# Fitting a nanobody to acetyl-coenzyme A synthetase

An arginine projects from a helix of bacterial acetyl-coenzyme A synthetase, one turn from an oppositely charged glutamate. That helix and its neighboring loops form the target site for a nanobody binder. All structures and binding effects here are computed, not measured.

Target sequence: MPVEEIGEAAAVPVMDEIRGRAVEMYVSLRPGLAPSKEIEEKVTKAIETKIGKIARPKNVWIVADMPKTRSGKIMRRVIAGISNFADVGDTTTLSNPEIVEDIRHHVQSEKLARGEVPRELSPQETEEIKAFGHAE

Starting binder: ELQLVESGGGLVQAGGSLTVSCAASGRTSSIIGMGWSRQAPGKERELVAGISIYGDTQYADTVKGRFTISRDNAKNTLYLQMNSLKPEDTAMYYCAALGDENGFKSKLYWGQGTQVTVSG

A model of the two together, with the target as the first chain:
């Protein structure tokens, strides 16, 4: 990510009944920085500049840390479950399982406030979310 | 099990004000967020206002400046203050809450609704 404030970034799919599939970005900040709307806009603009406006993420979420394996690999399956109001699955393999509830409550309460609500996912959509992290 | 009960609906003249309430009971500790939606006859249900657990609010453009959402966490009660009411605001108003299910899966719960009718 060509945004100076960003430490780590992960993109996950979000299933959208109208658009089919969209992307949400999760980012953590470099130490000592606070979340802001300006940082969110920088991330969005960087994606638009590099890839084009059609790649604009549906949402950018600033989080304190990413869910990770003990080897430090970001667990995108957990993040995708959060974005889709889906079961995140087993979190016992994470080095930092405690952050999952914090992220889920932050993201999902903001989604509700913005009018994004859970819907029943098709079996195909459910498999796509699960398979997103399968290469781990 | 999470249950939501709306109250406070009624008939009001255009330009008037009304407050509707939503009392949450049961597994209220599982609530992630709450909001108000409305459905007028022949129309789809639409979000009117939402409030996050951090207190951030959102409003439909059609109600901005006229409606205020608030939440009393101690009472597990959600409020919608509606001012400067118009006949177009006539609808069934539904409380919604996003709550936990198993395995960090989330479920949307709805109340039965409370009717608001604005006469011109």
């Amino acid at each position: 990510m060509p945004v100076e404030e960003i430490g780590e970034a992960a993109a996950v799919p979000v299933m959208d009944e109208i658009r089919g599939r969209a992307v949400e970005m999760y980012v953590s900040l470099r130490p000592g920085l606070a979340p802001s709307k300006e940082i969110e806009e920088k991330v969005t603009k960087a994606i638009e500049t590099k890839i084009g406006k059609i790649a604009r993420p549906k949402n950018v979420w600033i989080v304190a840390d990413m869910p990770k394996t003990r080897s430090g690999k970001i667990m995108r399956r957990v993040i995708a479950g959060i974005s889709n109001f889906a079961d995140v699955g087993d979190t016992t393999t994470l080095s930092n399982p405690e952050i999952v509830e914090d992220i889920r409550h932050h993201v999902q309460s903001e989604k509700l406030a913005r009018g994004e609500v859970p819907r029943e996912l098709s079996p195909q959509e459910t498999e796509e979310i699960k398979a997103f992290g399968h290469a781990e | 099990e999470l249950q939501l009960v709306e109250s406070g609906g009624g008939l009001v003249q255009a330009g008037g004000s009304l407050t509707v309430s939503c009392a949450a009971s049961g597994r209220t500790s599982s609530i992630i967020g709450m909001g108000w939606s409305r459905q007028a006859p022949g129309k789809e249900r639409e979000l009117v206002a939402g409030i996050s657990i951090y207190g951030d609010t959102q409003y439909a453009d059609t109600v901005k400046g006229r409606f205020t959402i608030s939440r009393d966490n101690a009472k597990n009660t959600l409020y919608l203050q509606m001012n400067s009411l118009k006949p177009e605001d006539t609808a069934m108003y539904y409380c919604a809450a996003l709550g936990d299910e198993n395995g960090f899966k989330s479920k949307l719960y709805w109340g039965q609704g409370t009717q608001v009718t604005v006469s011109g």

Residues are numbered sequentially along each chain, not by an antibody scheme. Each design mutates the template, meaning the best binder so far.

## 1. Leu98Met

In the binder's CDR3 loop, Leu98 nestles against target Phe85, Gln108, Leu112 and Pro118. What happens to binding with methionine here?

Predicted binding drops sharply, and the template stays. No reliable pose emerges, but leucine's compact branching may fit this largely hydrophobic patch better than flexible methionine.

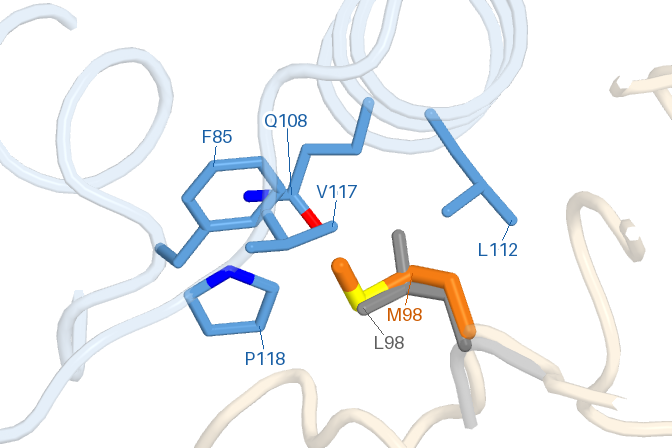
Leu98Met is overlaid on the template's pose, with the old side chain gray, the new one orange, and target residues including Phe85, Leu112 and Pro118 blue. In every panel, a dashed line is a polar contact in that particular model; the text follows the consensus of the predictions, so the two can differ.

## 2. Asp100Leu, Lys105Leu, Ser106Thr

Binder Asp100 forms a salt bridge with target Arg104, near Glu101. Binder Lys105 grazes target Phe85, Asp87 and Arg104, while Ser106 hydrogen-bonds to target Arg104 and Gln108. How would you describe these mutations' impact?

Strongly negative, the prediction says, so none is kept. The pose is uncertain, though losing the salt bridge plausibly contributes.

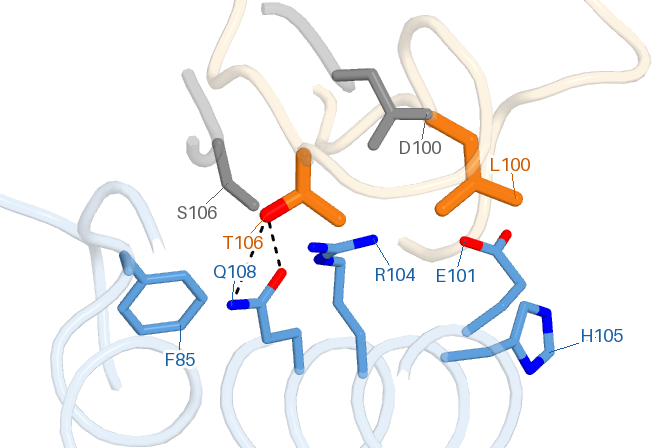
Asp100Leu and Ser106Thr appear beside target Glu101, Arg104 and Gln108.

## 3. Gly33Trp, Ile53Leu, Phe104Lys

Binder Gly33 brushes target Leu112, Ile53 meets target His105 and Ser109, and Phe104 rests on target Val88. After these mutations, how well does the nanobody bind?

Probably far less well, by prediction, leaving the template unchanged. Without a trustworthy pose, crowding by tryptophan and lost aromatic packing are only possibilities.

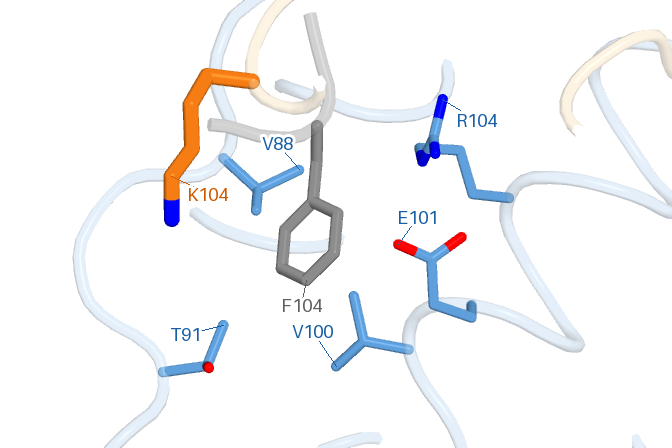
Phe104Lys is overlaid on the template's pose near target Val88, Thr91 and Arg104.

## 4. Ser106Tyr

Binder Ser106 hydrogen-bonds to target Arg104 and Gln108. What happens if tyrosine replaces it?

Modelled binding falls steeply, so serine stays. No convincing pose is found; the ring may be too bulky to place its hydroxyl where serine's sits.

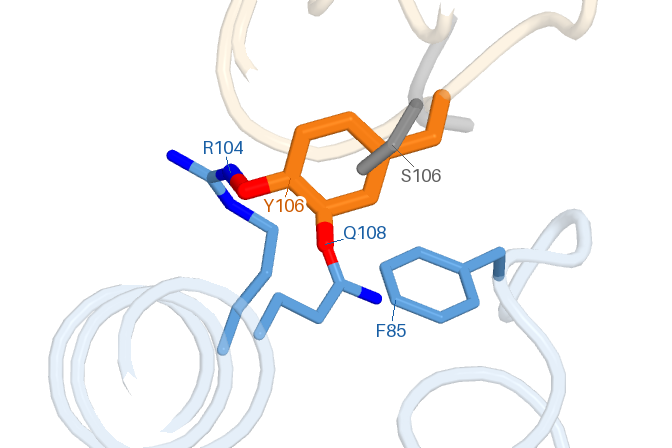
Ser106Tyr is shown with target Phe85, Arg104 and Gln108.

## 5. Gly103Pro

Gly103 in CDR3 only skims target Val88. What impact would proline have?

A positive one, by prediction, and this becomes the template. Proline's backbone hydrogen-bonds to target Arg104, while binder Ser106 loses its bond to that arginine and Ile32 stops packing against target Ser109. Proline restricts backbone motion and may hold the loop in a suitable shape.

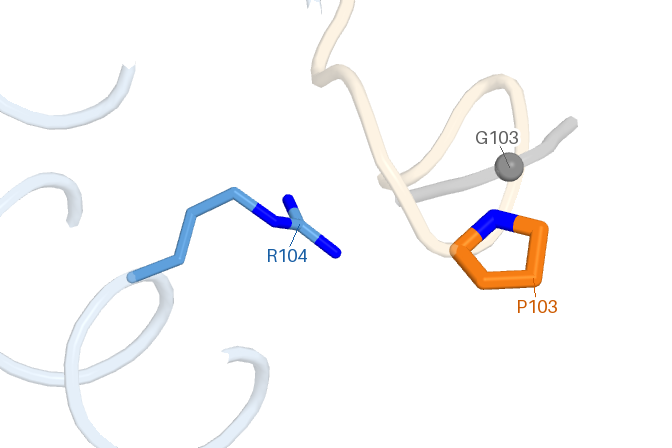
Gly103Pro appears beside target Arg104, with the earlier binder overlaid on the variant's pose.

## 6. Ser106His

Binder Ser106 now hydrogen-bonds only to target Gln108. With histidine here, how well does the nanobody bind?

Much less well, the calculation suggests, and serine stays. The pose is unresolved, but a second ring faring poorly implies limited room.

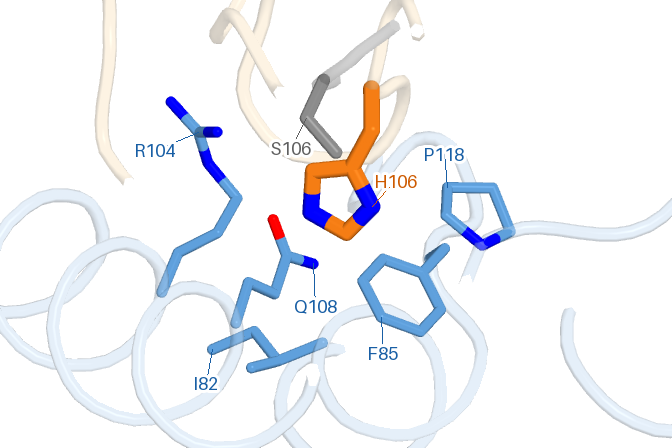
Ser106His is overlaid on the template's pose among target Phe85, Arg104 and Gln108.

## 7. Ser52Ala, Leu98Tyr, Phe104Trp

In CDR2, Ser52 touches target Ser109 and hydrogen-bonds to Glu110. Binder Leu98 occupies the patch around target Phe85, while Phe104 contacts target Val88 and Thr91, sharing a backbone hydrogen bond with the valine. What happens when all three change?

Computed binding decreases greatly, and the template stands. There is no dependable pose to inspect, though tyrosine may disturb the fit that design 1 suggests is sensitive.

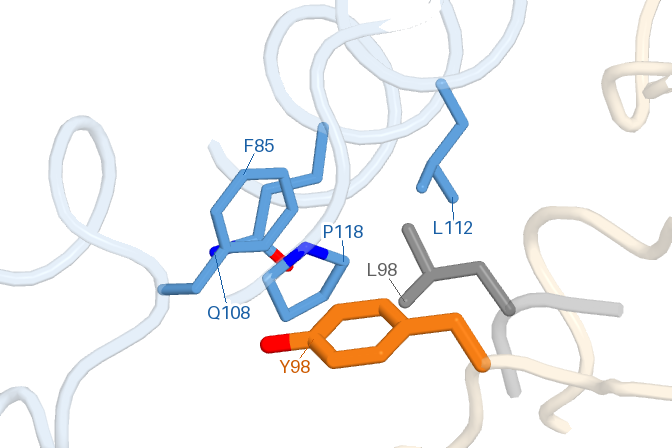
Leu98Tyr is drawn with target Phe85, Gln108, Leu112 and Pro118.

## 8. Ile32Leu, Ile53Trp, Asp56Asn

Ile32 in CDR1 leans on target His105, and both it and binder Ile53 make backbone hydrogen bonds to target Ser109. Binder Asp56 touches the like-charged target Glu110. How would you rate these mutations' impact?

Very negative, as modelled, so all are dropped. No clear pose emerges. Altered packing along the helix may outweigh any relief of charge repulsion.

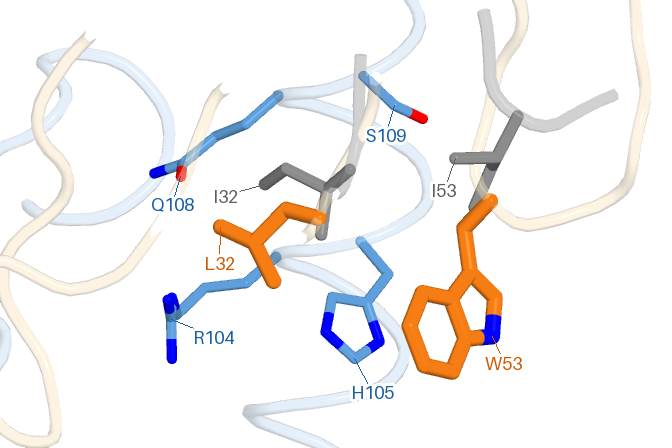
Ile32Leu and Ile53Trp appear alongside target His105, Gln108 and Ser109.

## 9. Gly33Pro, Gly50Arg, Tyr54Thr

Binder Gly33 grazes target Ser109 and Leu112, Gly50 just reaches target Ala113, and Tyr54 lies against target His106. How well does the mutated nanobody bind?

It is expected to bind far less well, and the template remains. Its placement is uncertain; the glycine positions may lack room for larger residues.

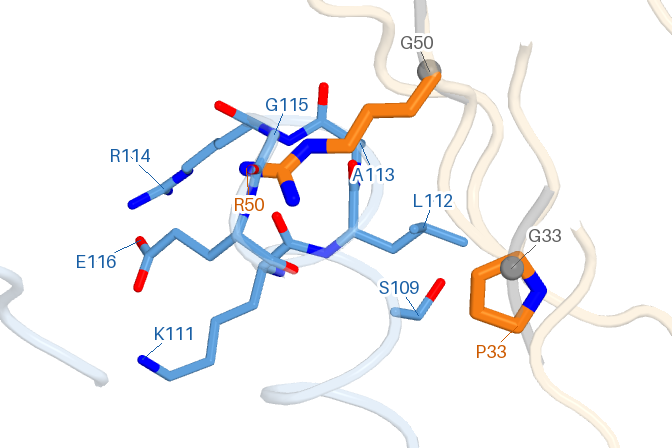
Gly50Arg and Gly33Pro are overlaid on the template's pose near target Ser109, Leu112 and Ala113.

## 10. Gln58Arg, Asp100Arg

Gln58 in CDR2 contacts target Ala113 and Arg114. Binder Asp100 pairs with target Arg104, hydrogen-bonds to His105 and lies near Glu101. What happens with arginine at both positions?

Predicted binding decreases, so neither is kept. Binder Arg58 retains glutamine's partners, while Arg100 forms a salt bridge with target Glu101 but presses against positive Arg104. Packing against target Asp87, Thr91 and Leu112 is lost elsewhere. The new bridge apparently cannot offset these changes.

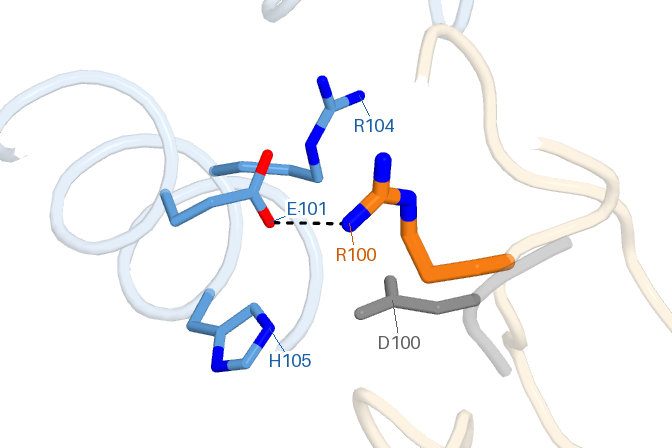
Asp100Arg is shown with target Glu101, Arg104 and His105.

## 11. Asp100Gln, Pro103Asp, Leu108Trp

Binder Asp100 and Pro103 both engage target Arg104, and Leu108, also in CDR3, rests against target Val117 and Pro118. What is the impact of mutating all three?

Heavily negative, by prediction, and the template holds. With no credible pose, lost charge pairing, a looser loop and crowding are all possible causes.

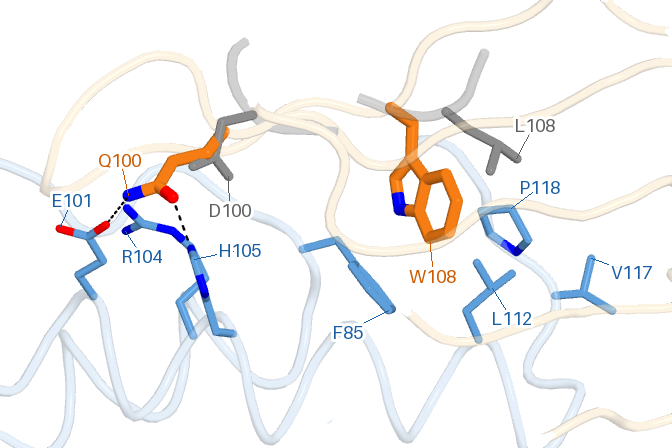
Asp100Gln and Leu108Trp appear with target Arg104, His105, Val117 and Pro118.

## 12. Ile32Pro, Gly33Ser, Gly35Ser

In CDR1, Ile32 engages target His105 and Ser109, while both glycines lightly touch target Leu112. After these mutations, how well does the nanobody bind?

Far less well, as computed, so none carries forward. Binder Ser33 hydrogen-bonds to the backbone of target Ser109, but Pro32 makes no stable contact and Ser35 only grazes target Leu112. The pose shifts and binder Ser52 and Asp100 lose packing, which probably outweighs the added bond.

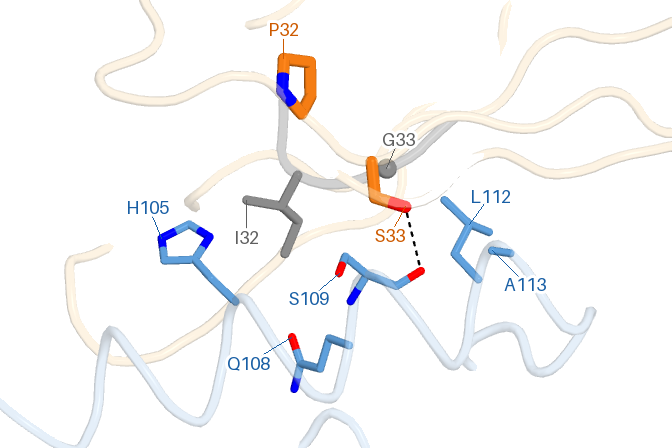
Gly33Ser and Ile32Pro are drawn near target His105, Ser109 and Leu112.

## 13. Ser52Thr, Phe104Tyr

Binder Ser52 touches target Ser109 and hydrogen-bonds to Glu110, while Phe104 sits against target Val88 and Thr91. What happens to binding with both mutations?

Predicted binding increases, giving a new template. Binder Thr52 keeps the packing but loses the hydrogen bond. Binder Tyr104 preserves phenylalanine's contacts, including the backbone bond to target Val88. These contacts do not explain the gain.

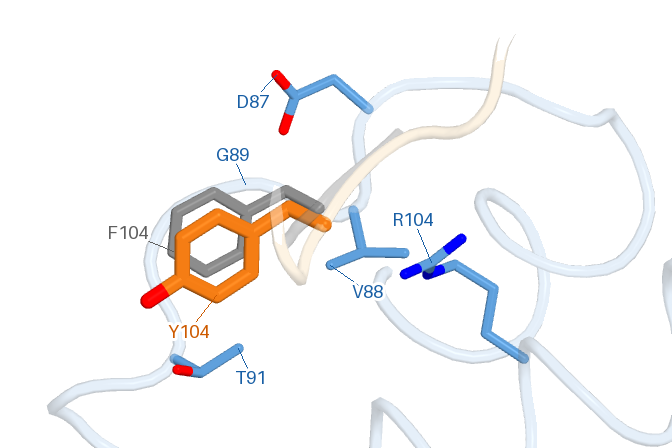
Phe104Tyr is shown among target Asp87, Val88, Thr91 and Arg104.

## 14. Gln58Gly

Binder Gln58 now rests against target Ala113. How would you describe the impact of removing its side chain?

Negligible, the prediction suggests, and the template keeps glutamine. Glycine scarcely reaches target Ala113, binder Ile53 loses packing against target His105, and binder Asn102 loses a backbone bond to target Arg104. These contacts seem to contribute little here.

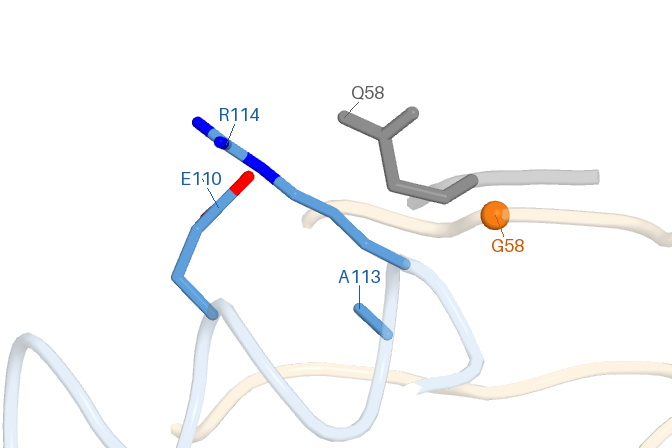
Gln58Gly appears beside target Glu110, Ala113 and Arg114.

## 15. Thr52Asn, Ile53Val, Tyr54Arg

Along CDR2, Thr52 meets target Ser109 and Glu110, Ile53 meets target His105 and Ser109, and Tyr54 meets target His106. After these mutations, how well does the nanobody bind?

Probably better, by prediction, and all three enter the template. Binder Asn52 adds a hydrogen bond to target Glu110. Binder Val53 keeps its contact with target His105 and backbone bond to Ser109, and Arg54 lies against target His106. Framework Leu47 gains contact with target Arg114, while binder Asn102 loses its bond to target Arg104. The new hydrogen bond may help, but no mutation can be credited alone.

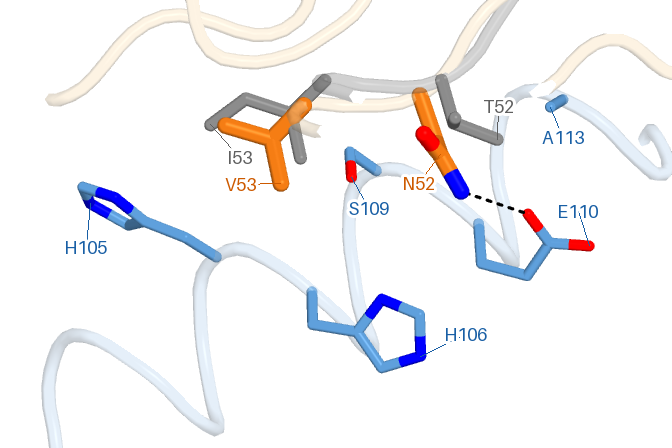
Thr52Asn and Ile53Val are shown with target His105, Ser109 and Glu110.

## What this target wants

Design 15 is the overall best, predicted to bind far better than the start. It carries Ser52Asn, Ile53Val, Tyr54Arg, Gly103Pro and Phe104Tyr.

Final binder: ELQLVESGGGLVQAGGSLTVSCAASGRTSSIIGMGWSRQAPGKERELVAGINVRGDTQYADTVKGRFTISRDNAKNTLYLQMNSLKPEDTAMYYCAALGDENPYKSKLYWGQGTQVTVSG

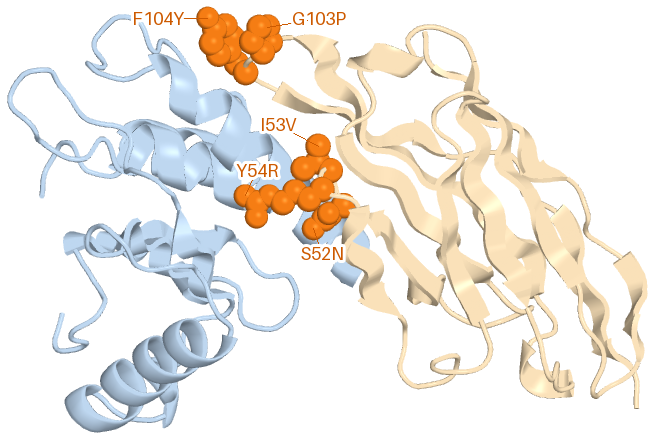
The whole complex shows the target in pale blue and the binder in pale orange, with side chains that differ from the start as orange spheres.

The predictions favor a closely fitted CDR3: leucine at 98 against target Phe85 and Pro118, small polar serine at 106 for target Gln108, and proline at 103 beside target Arg104. Single mutations support each choice.

Contacts and combined mutations suggest, less firmly, an acid at binder position 100 for target Arg104, tyrosine at 104 over target Val88, and leucine at 108 against target Val117 and Pro118. Along the helix, the favored design places branched hydrophobic residues at 32 and 53 against target His105, polar asparagine at 52 beside target Glu110, and arginine at 54 against target His106. Binder position 58 appears to need no side chain.

The predictions disfavor methionine at binder position 98 and rings at 106. They also caution against removing the acid at 100 or enlarging the glycines at 33, 35 and 50, although those changes occur only alongside others.